# Reshaping a nanobody against a DNA-packaging protein

Let's begin with a tyrosine. It sits on a loop, next to an aspartate, in a binding site built mostly from helices. It belongs to our target, a DNA-packaging protein from Lachnospiraceae, of which we may be seeing just one domain.

Here is the target: MDGRIIERLKKRVGTRNDEEINELAMSCVRELENTGVYGDPATDALYYQAMVLYCKANFGYDENTERFQTAFEKLRDSMALSGDYAKEKKNGNGGTDLGENL

And here is our starting nanobody: QVQLQESGGGLVQAGGSLRLSCAASGSTFSSSVLGWYRQAPGKQREFVAISYGDKTLYAGSVKGRFTISRDNAKNTVYLQMNSLEPEDTAVYYCNVIEPDAEYWGQGTQVTVSA

Co-folded model of the target and the binder:
């Protein structure tokens, strides 16, 4: 996982444990991809926020871990159902603008 | 502590429009994930729309008909619902995810008659 993302996650979660946050971030990517959600936390703020919720839910001994897990699952499912996070097909350059679905 | 109050629900004929509002107190909207969810009788609560920063997401069934928007100065999120269909009948809930907490409104009923 990109070191800049790890540093941001550590600040949001409130930890200095690089190894655990990196493990959780990679697990989050796997969980999202298992539901058909593909994205980049460096360029997609909502994808990053989902990762924050996942890390908070699984990191420590916070009495709010169930609330964070529920919020993550709702956000994950919403991202999947939007169709905006599907695995990108190779159509050349141009990218997908995830904010343009109106 | 955040308190959410939805308004703007009601009865409307198919093809009509409604605008829902959700006012929040004690929230910093610029750092929050704002959402609308709905629950029809006998169904689970489902995603309708999400706004976070410059990003908006919509459920496939409402794309092109519904628009989420926000007014950060008023701490208010809106859902403009156009071309309403009977299957849009549900209780609509406002949702706010802050860095440390999640909040739900009490809900507002929307009923779309054929």
């Amino acid at each position: 996982m990109d070191g800049r993302i790890i540093e941001r996650l550590k600040k949001r979660v409130g930890t200095r444990n690089d190894e655990e946050i990196n493990e959780l971030a990679m697990s989050c990517v796997r969980e999202l991809e298992n539901t058909g959600v593909y994205g980049d936390p460096a360029t997609d703020a909502l994808y990053y926020q989902a990762m924050v919720l996942y890390c908070k839910a699984n990191f420590g001994y916070d009495e709010n871990t169930e609330r964070f897990q529920t919020a993550f699952e709702k956000l994950r499912d919403s991202m999947a159902l939007s169709g905006d996070y599907a695995k990108e097909k190779k159509n050349g350059n141009g990218g997908t603008d995830l904010g343009e679905n109106l | 502590q955040v308190q959410l109050q939805e308004s703007g629900g009601g009865l409307v004929q198919a093809g009509g429009s409604l605008r829902l509002s959700c006012a929040a107190s004690g929230s910093t909207f610029s750092s929050s994930v704002l959402g609308w969810y709905r629950q029809a009788p006998g169904k689970q609560r489902e995603f309708v729309a999400i706004s976070y920063g410059d990003k908006t997401l919509y459920a496939g069934s409402v794309k092109g008909r519904f628009t989420i928007s926000r007014d950060n100065a008023k701490n208010t999120v809106y859902l403009q619902m156009n071309s309403l269909e009977p299957e849009d009948t549900a209780v609509y809930y406002c949702n706010v995810i802050e860095p440390d907490a999640e909040y739900w409104g009490q809900g507002t009923q929307v009923t779309v008659s054929a």

That tyrosine is the target's Tyr85. We number sequentially along each chain, without an antibody numbering scheme. Every structure and binding outcome you will see is computed rather than measured. In each round, a script mutates the best design so far, and we compare the two.

## Round 1: Asp100Val

Carrying Asp100Val, the binder is predicted to bind about as well as the starting design. In CDR3, Asp100 forms a salt bridge with the target's Lys56. Valine gives that up and only brushes the target's Asn64, Arg67 and Phe68, while the binder's Glu102 loses touch with the target's Ala71. The salt bridge seems dispensable, but we gain nothing, so the starting design stays.

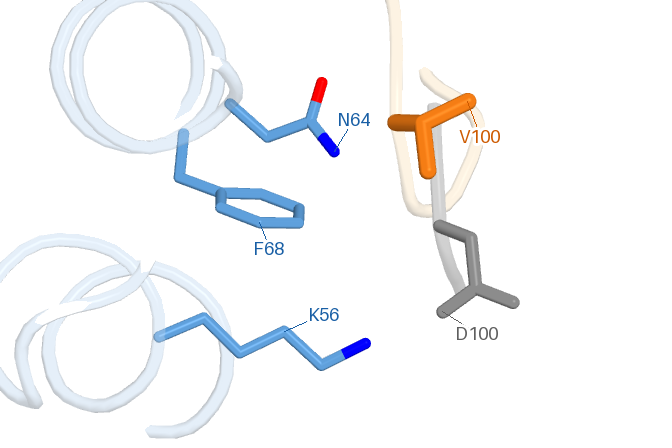
Asp100Val, with the old side chain in gray, the new in orange, and the target's Lys56, Asn64 and Phe68 in blue. These views use one predicted model apiece and draw its polar contacts as dashes; the text follows the consensus of the predictions, so the two can differ.

## Round 2: Ile97Glu

For Ile97Glu, the prediction is a steep decline in affinity. Ile97, also in CDR3, rests against the target's Leu53. With glutamate, no reliable pose emerges, so we have no new contacts to inspect. Putting a charge against a hydrophobic surface is probably costly. We keep isoleucine.

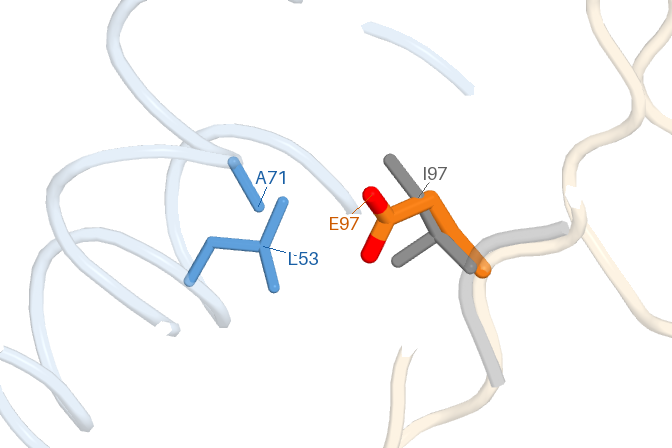
Ile97Glu laid onto the earlier design's pose, near the target's Leu53 and Ala71.

## Round 3: Lys55Gly/Asp100Ser

In this binder, Lys55Gly/Asp100Ser sharply reduces predicted binding. Lys55, in CDR2, lies against the target's Tyr85 and pairs with its Asp44, while Asp100 pairs with the target's Lys56. Neither replacement can make a salt bridge, and the variant has no trustworthy pose. Round 1 makes the lysine the likelier culprit, but we cannot separate the mutations. Both are dropped.

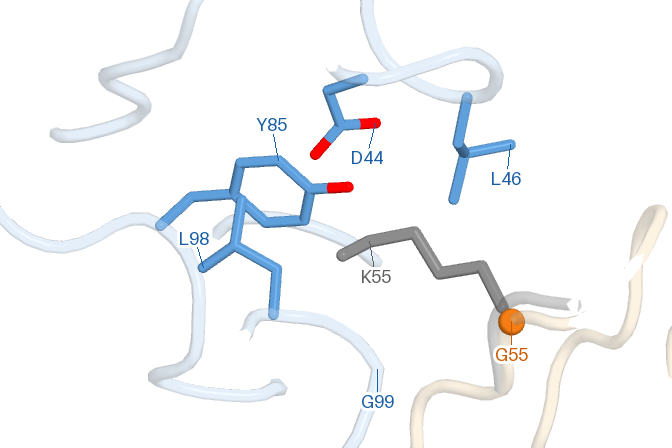
Lys55Gly laid onto the earlier design's pose, with the target's Asp44, Leu46, Tyr85, Leu98 and Gly99.

## Round 4: Lys55Arg/Asp100Pro

The thing to know about Lys55Arg/Asp100Pro is that it strengthens the predicted interaction. Arginine's broad, charged tip keeps the salt bridge to the target's Asp44, adds one to Asp84 and hydrogen-bonds to Tyr85, and the side chain also meets Leu46. Proline trades the bridge to the target's Lys56 for packing against Asn64, Arg67 and Phe68.

The neighbors adjust too. The binder's Pro99 exchanges its backbone hydrogen bond to the target's Lys56 for contact with Leu53 and Phe68, and the binder's Glu102 pairs with the target's Lys74. The binder's Val33 and Ile97 leave the target's Leu46 and Leu53, respectively. Either mutation could be helping, and together they give our best design so far.

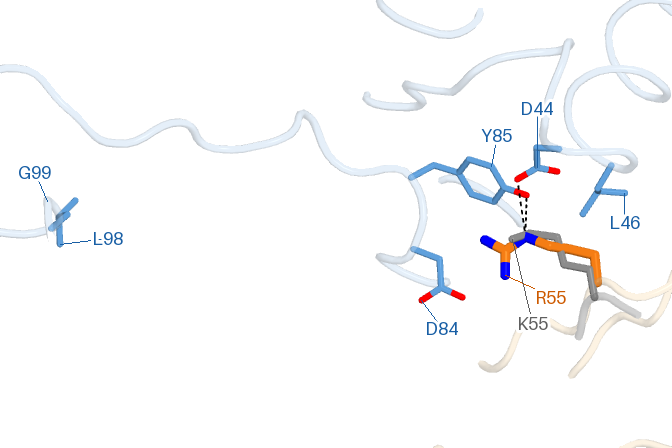
Lys55Arg, with the target's Asp44, Leu46, Asp84, Tyr85, Leu98 and Gly99.

## Round 5: Asn95Gln

We flag Asn95Gln for a predicted loss of affinity. At the base of CDR3, both amides make only glancing contact with the target's Lys74, and the binder's Val33 even regains the target's Leu46. These contacts don't explain the loss. Asparagine stays.

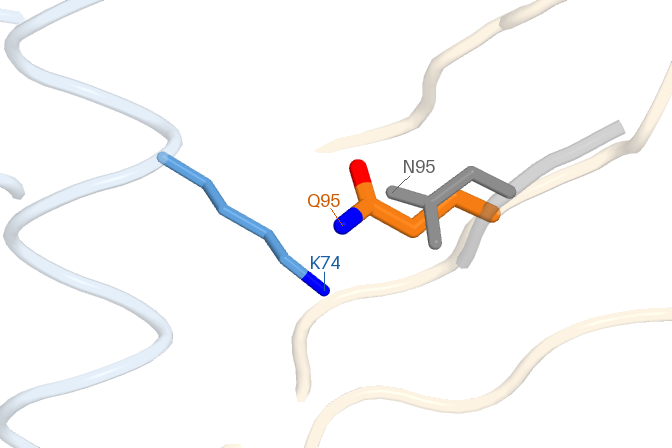
Asn95Gln beside the target's Lys74.

## Round 6: Ile97Leu

Versus the best design so far, Ile97Leu is predicted to bind better. Position 97 now faces the target's Ala71, and both side chains sit against it, so the contacts alone offer no explanation. Leucine branches farther from the backbone, which may fit this helix surface more comfortably. We carry it forward.

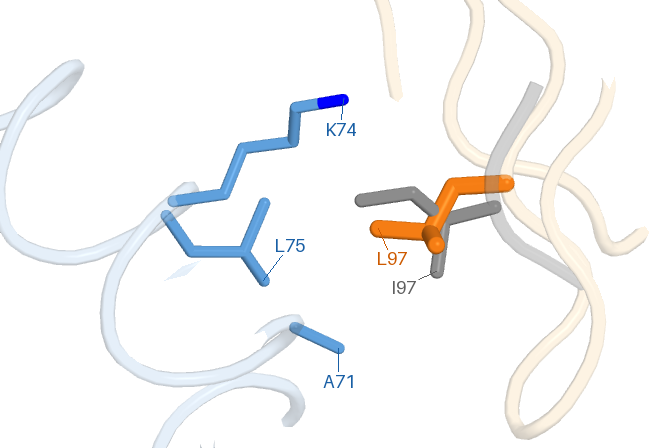
Ile97Leu, with the target's Ala71, Lys74 and Leu75.

## Round 7: Pro100Asp

Carrying Pro100Asp, the binder is expected to bind worse than the best design so far. Aspartate recovers the salt bridge to the target's Lys56 but surrenders the packing on Asn64, Arg67 and Phe68. The binder's Pro99 also comes away from the target's Leu53 and Phe68, and contacts gained elsewhere evidently don't compensate.

This reversal isolates proline's contribution. Its ring may hold CDR3 in a shape that packs well, something valine apparently could not do. We keep proline.

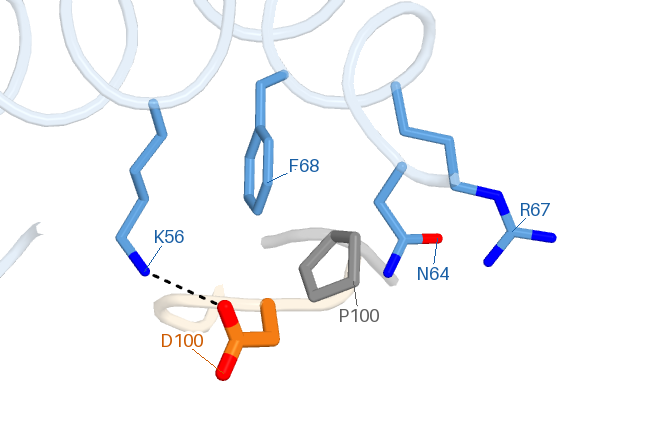
Pro100Asp, with the target's Lys56, Asn64, Arg67 and Phe68.

## Round 8: Leu97Val

For Leu97Val, computed affinity falls far below the best design so far. Leucine touches the target's Ala71, whereas the valine variant yields no dependable pose. Valine is shorter and branches right beside the backbone, so being hydrophobic is apparently not enough here. Leucine stays.

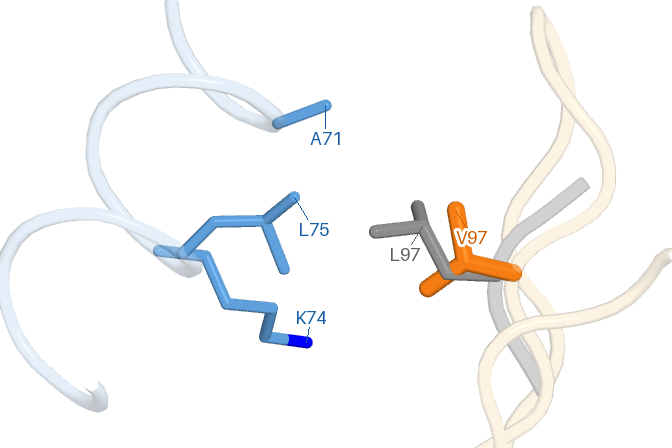
Leu97Val laid onto the earlier design's pose, near the target's Ala71, Lys74 and Leu75.

## Round 9: Arg55Pro

In this binder, Arg55Pro greatly reduces predicted binding. Arginine's salt bridge to the target's Asp44, its hydrogen bond to Tyr85 and its packing on Leu46 all disappear, leaving proline against Ala45. Proline has neither the reach nor the charge for this acidic patch, and it may also distort CDR2. We keep arginine.

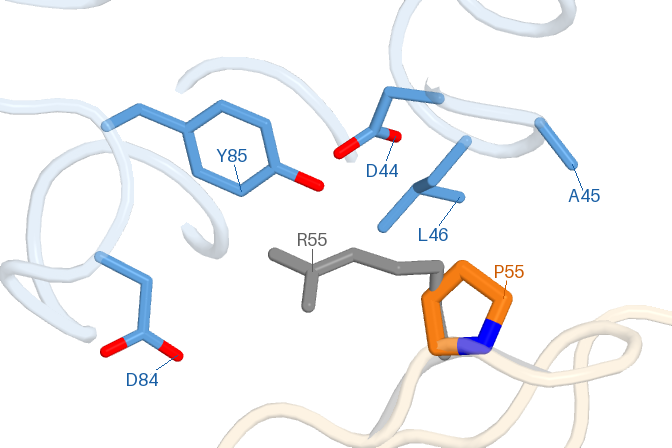
Arg55Pro, with the target's Asp44, Ala45, Leu46, Asp84 and Tyr85.

## Round 10: Asn95Ile

What you should know about Asn95Ile is that it greatly weakens the modelled interaction. In the current design, Asn95 hydrogen-bonds to the target's Lys74, which isoleucine merely grazes. Farther along CDR3, Pro99 loses the target's Phe68, and Pro100 loses the target's Asn64 and Arg67. Since glutamine also fell short, asparagine's compact, polar shape may help seat the loop. It stays.

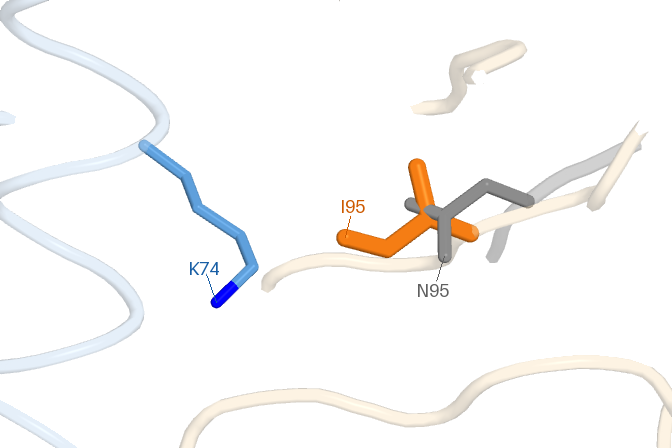
Asn95Ile beside the target's Lys74.

## Round 11: Leu57Ile

We flag Leu57Ile for a predicted gain in affinity. In CDR2, both side chains nestle among the target's Leu46, Met79, Ser82 and Tyr85. Isoleucine adds Ser78 and lets go of Asp84, so its hydrocarbon may be better placed, toward the helix and away from a charge. This becomes the best design so far.

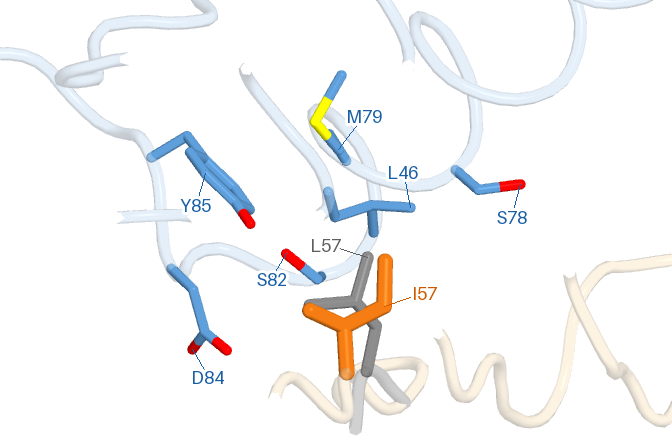
Leu57Ile among the target's Leu46, Ser78, Met79, Ser82, Asp84 and Tyr85.

## Round 12: Glu102Asn

Versus the best design so far, Glu102Asn is predicted to bind about equally well. This CDR3 position swaps a salt bridge with the target's Lys74 for a hydrogen bond to the same residue. A neutral polar partner seems sufficient, but with no clear gain, we keep glutamate.

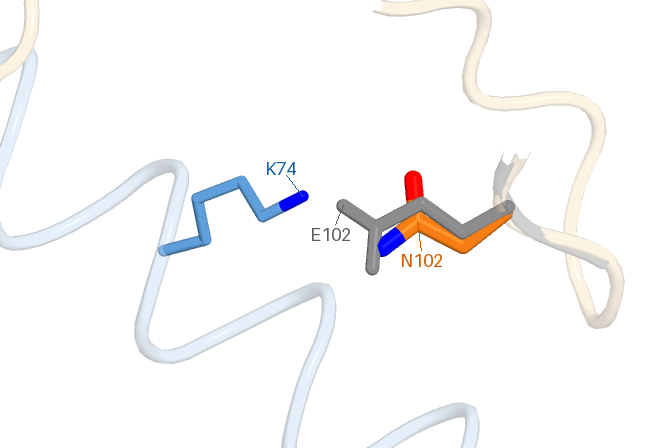
Glu102Asn beside the target's Lys74.

## Round 13: Tyr52Thr

Carrying Tyr52Thr, the binder is predicted to bind worse than the best design so far. In CDR2, Tyr52 spreads across the target's Ala45, Leu46 and Gln49, and hydrogen-bonds to that glutamine. Threonine reaches only Leu46. It has a hydroxyl too, but presumably needs the ring's length and surface to do the same job. Tyrosine stays.

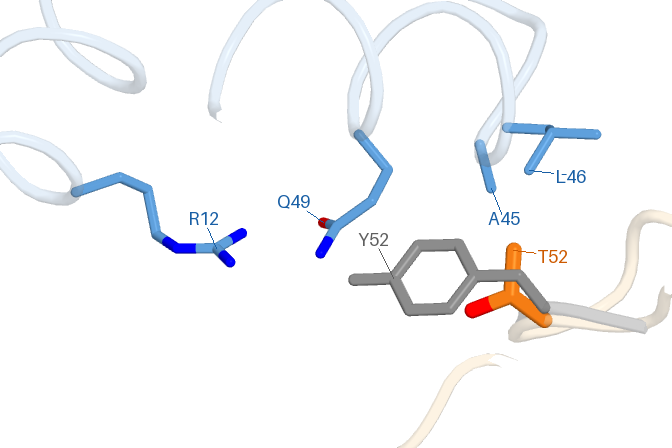
Tyr52Thr, with the target's Arg12, Ala45, Leu46 and Gln49.

## Round 14: Leu97Ile

For Leu97Ile, the prediction is a large drop from the best design so far. Leucine's contact with the target's Ala71 gives way to isoleucine's with Lys74. The direction agrees with round 6, though the gap is wider now that the binder carries Ile57. Isoleucine, like valine, branches beside the backbone, and that shape may fit poorly here. We keep leucine.

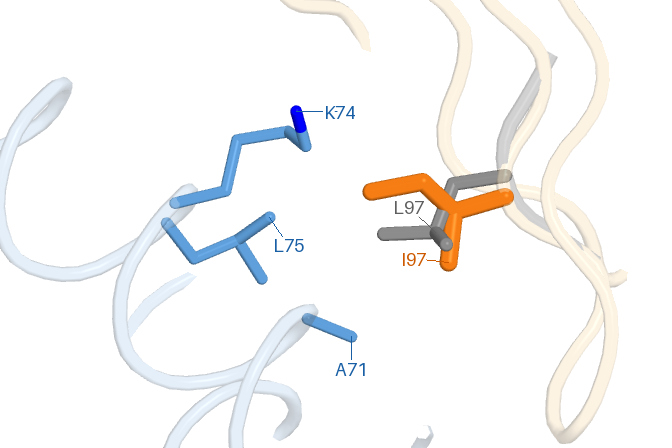
Leu97Ile, with the target's Ala71, Lys74 and Leu75.

## Round 15: Asn95Tyr/Glu102Trp

In this binder, Asn95Tyr/Glu102Trp severely reduces predicted binding. Both rings lie against the target's Lys74, replacing a hydrogen bond and a salt bridge, and tryptophan also reaches the target's Ala71. Meanwhile, the binder's Ile57, Leu97 and Pro99 lose the target's Ser78, Ala71 and Phe68, respectively. The added bulk may be displacing good contacts, though we cannot assign that to either mutation alone. Neither is kept.

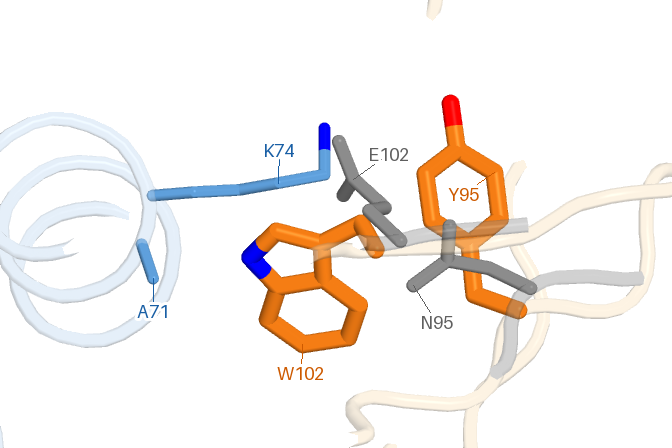
Asn95Tyr/Glu102Trp, with the target's Ala71 and Lys74.

## Round 16: Tyr58Arg

The thing to know about Tyr58Arg is that it leaves the predicted interaction essentially unchanged. Either side chain at this CDR2 position only skims the target's Ser82, so its chemistry probably matters little. Tyrosine stays.

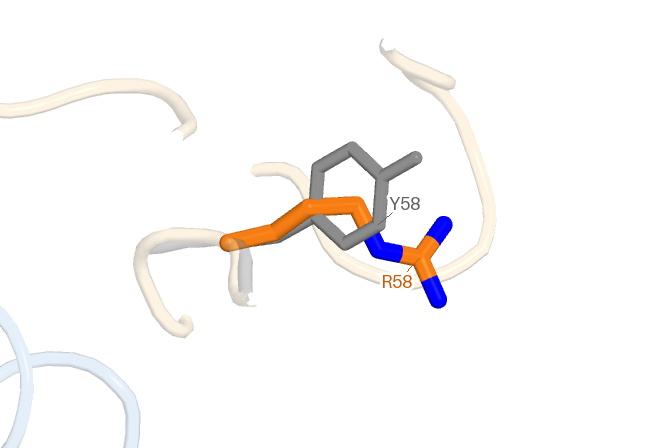
Tyr58Arg, with no target residue close enough to be drawn.

## What this target wants

The overall best design comes from round 11 and carries Lys55Arg/Leu57Ile/Ile97Leu/Asp100Pro. It is predicted to bind far better than the start, with a confidently modelled interface.

Here is its sequence: QVQLQESGGGLVQAGGSLRLSCAASGSTFSSSVLGWYRQAPGKQREFVAISYGDRTIYAGSVKGRFTISRDNAKNTVYLQMNSLEPEDTAVYYCNVLEPPAEYWGQGTQVTVSA

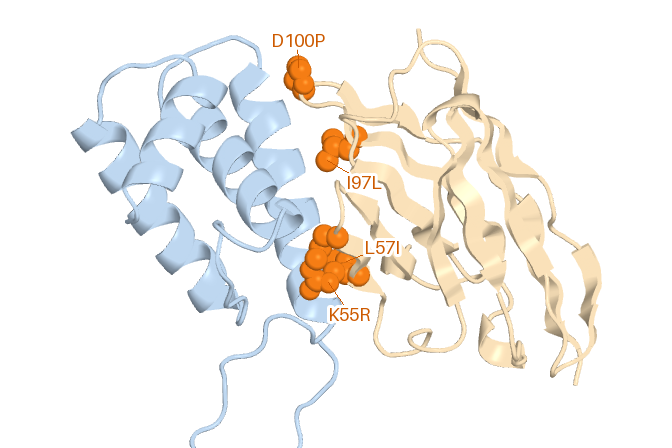
The final complex, with the target in pale blue, the binder in pale orange, and side chains that differ from the start as orange spheres.

So let's return to the target's Tyr85. Here the predictions favor a long, positive side chain at binder position 55, with arginine reaching Tyr85, Asp44 and Asp84. They favor isoleucine at binder position 57, between the target's Leu46 and Met79, and tyrosine at 52, across the target's Ala45, Leu46 and Gln49. The framework contributes too, though it is untested: Phe47 covers the target's Ser78, Leu81 and Ser82, and Lys63 pairs with the target's Asp84.

In CDR3, the predictions favor leucine at 97 against the target's Ala71, and proline at 100, which shares the target's Phe68 with the binder's Pro99. The target's Lys74 is best served by polar partners: asparagine at binder position 95, and glutamate or asparagine at 102.

They argue against shortening binder residues 52 or 55, placing a negative charge or an early branch at 97, enlarging 95, and crowding the target's Lys74 with aromatic rings. And at binder position 100, they prefer proline's snug packing to aspartate's salt bridge.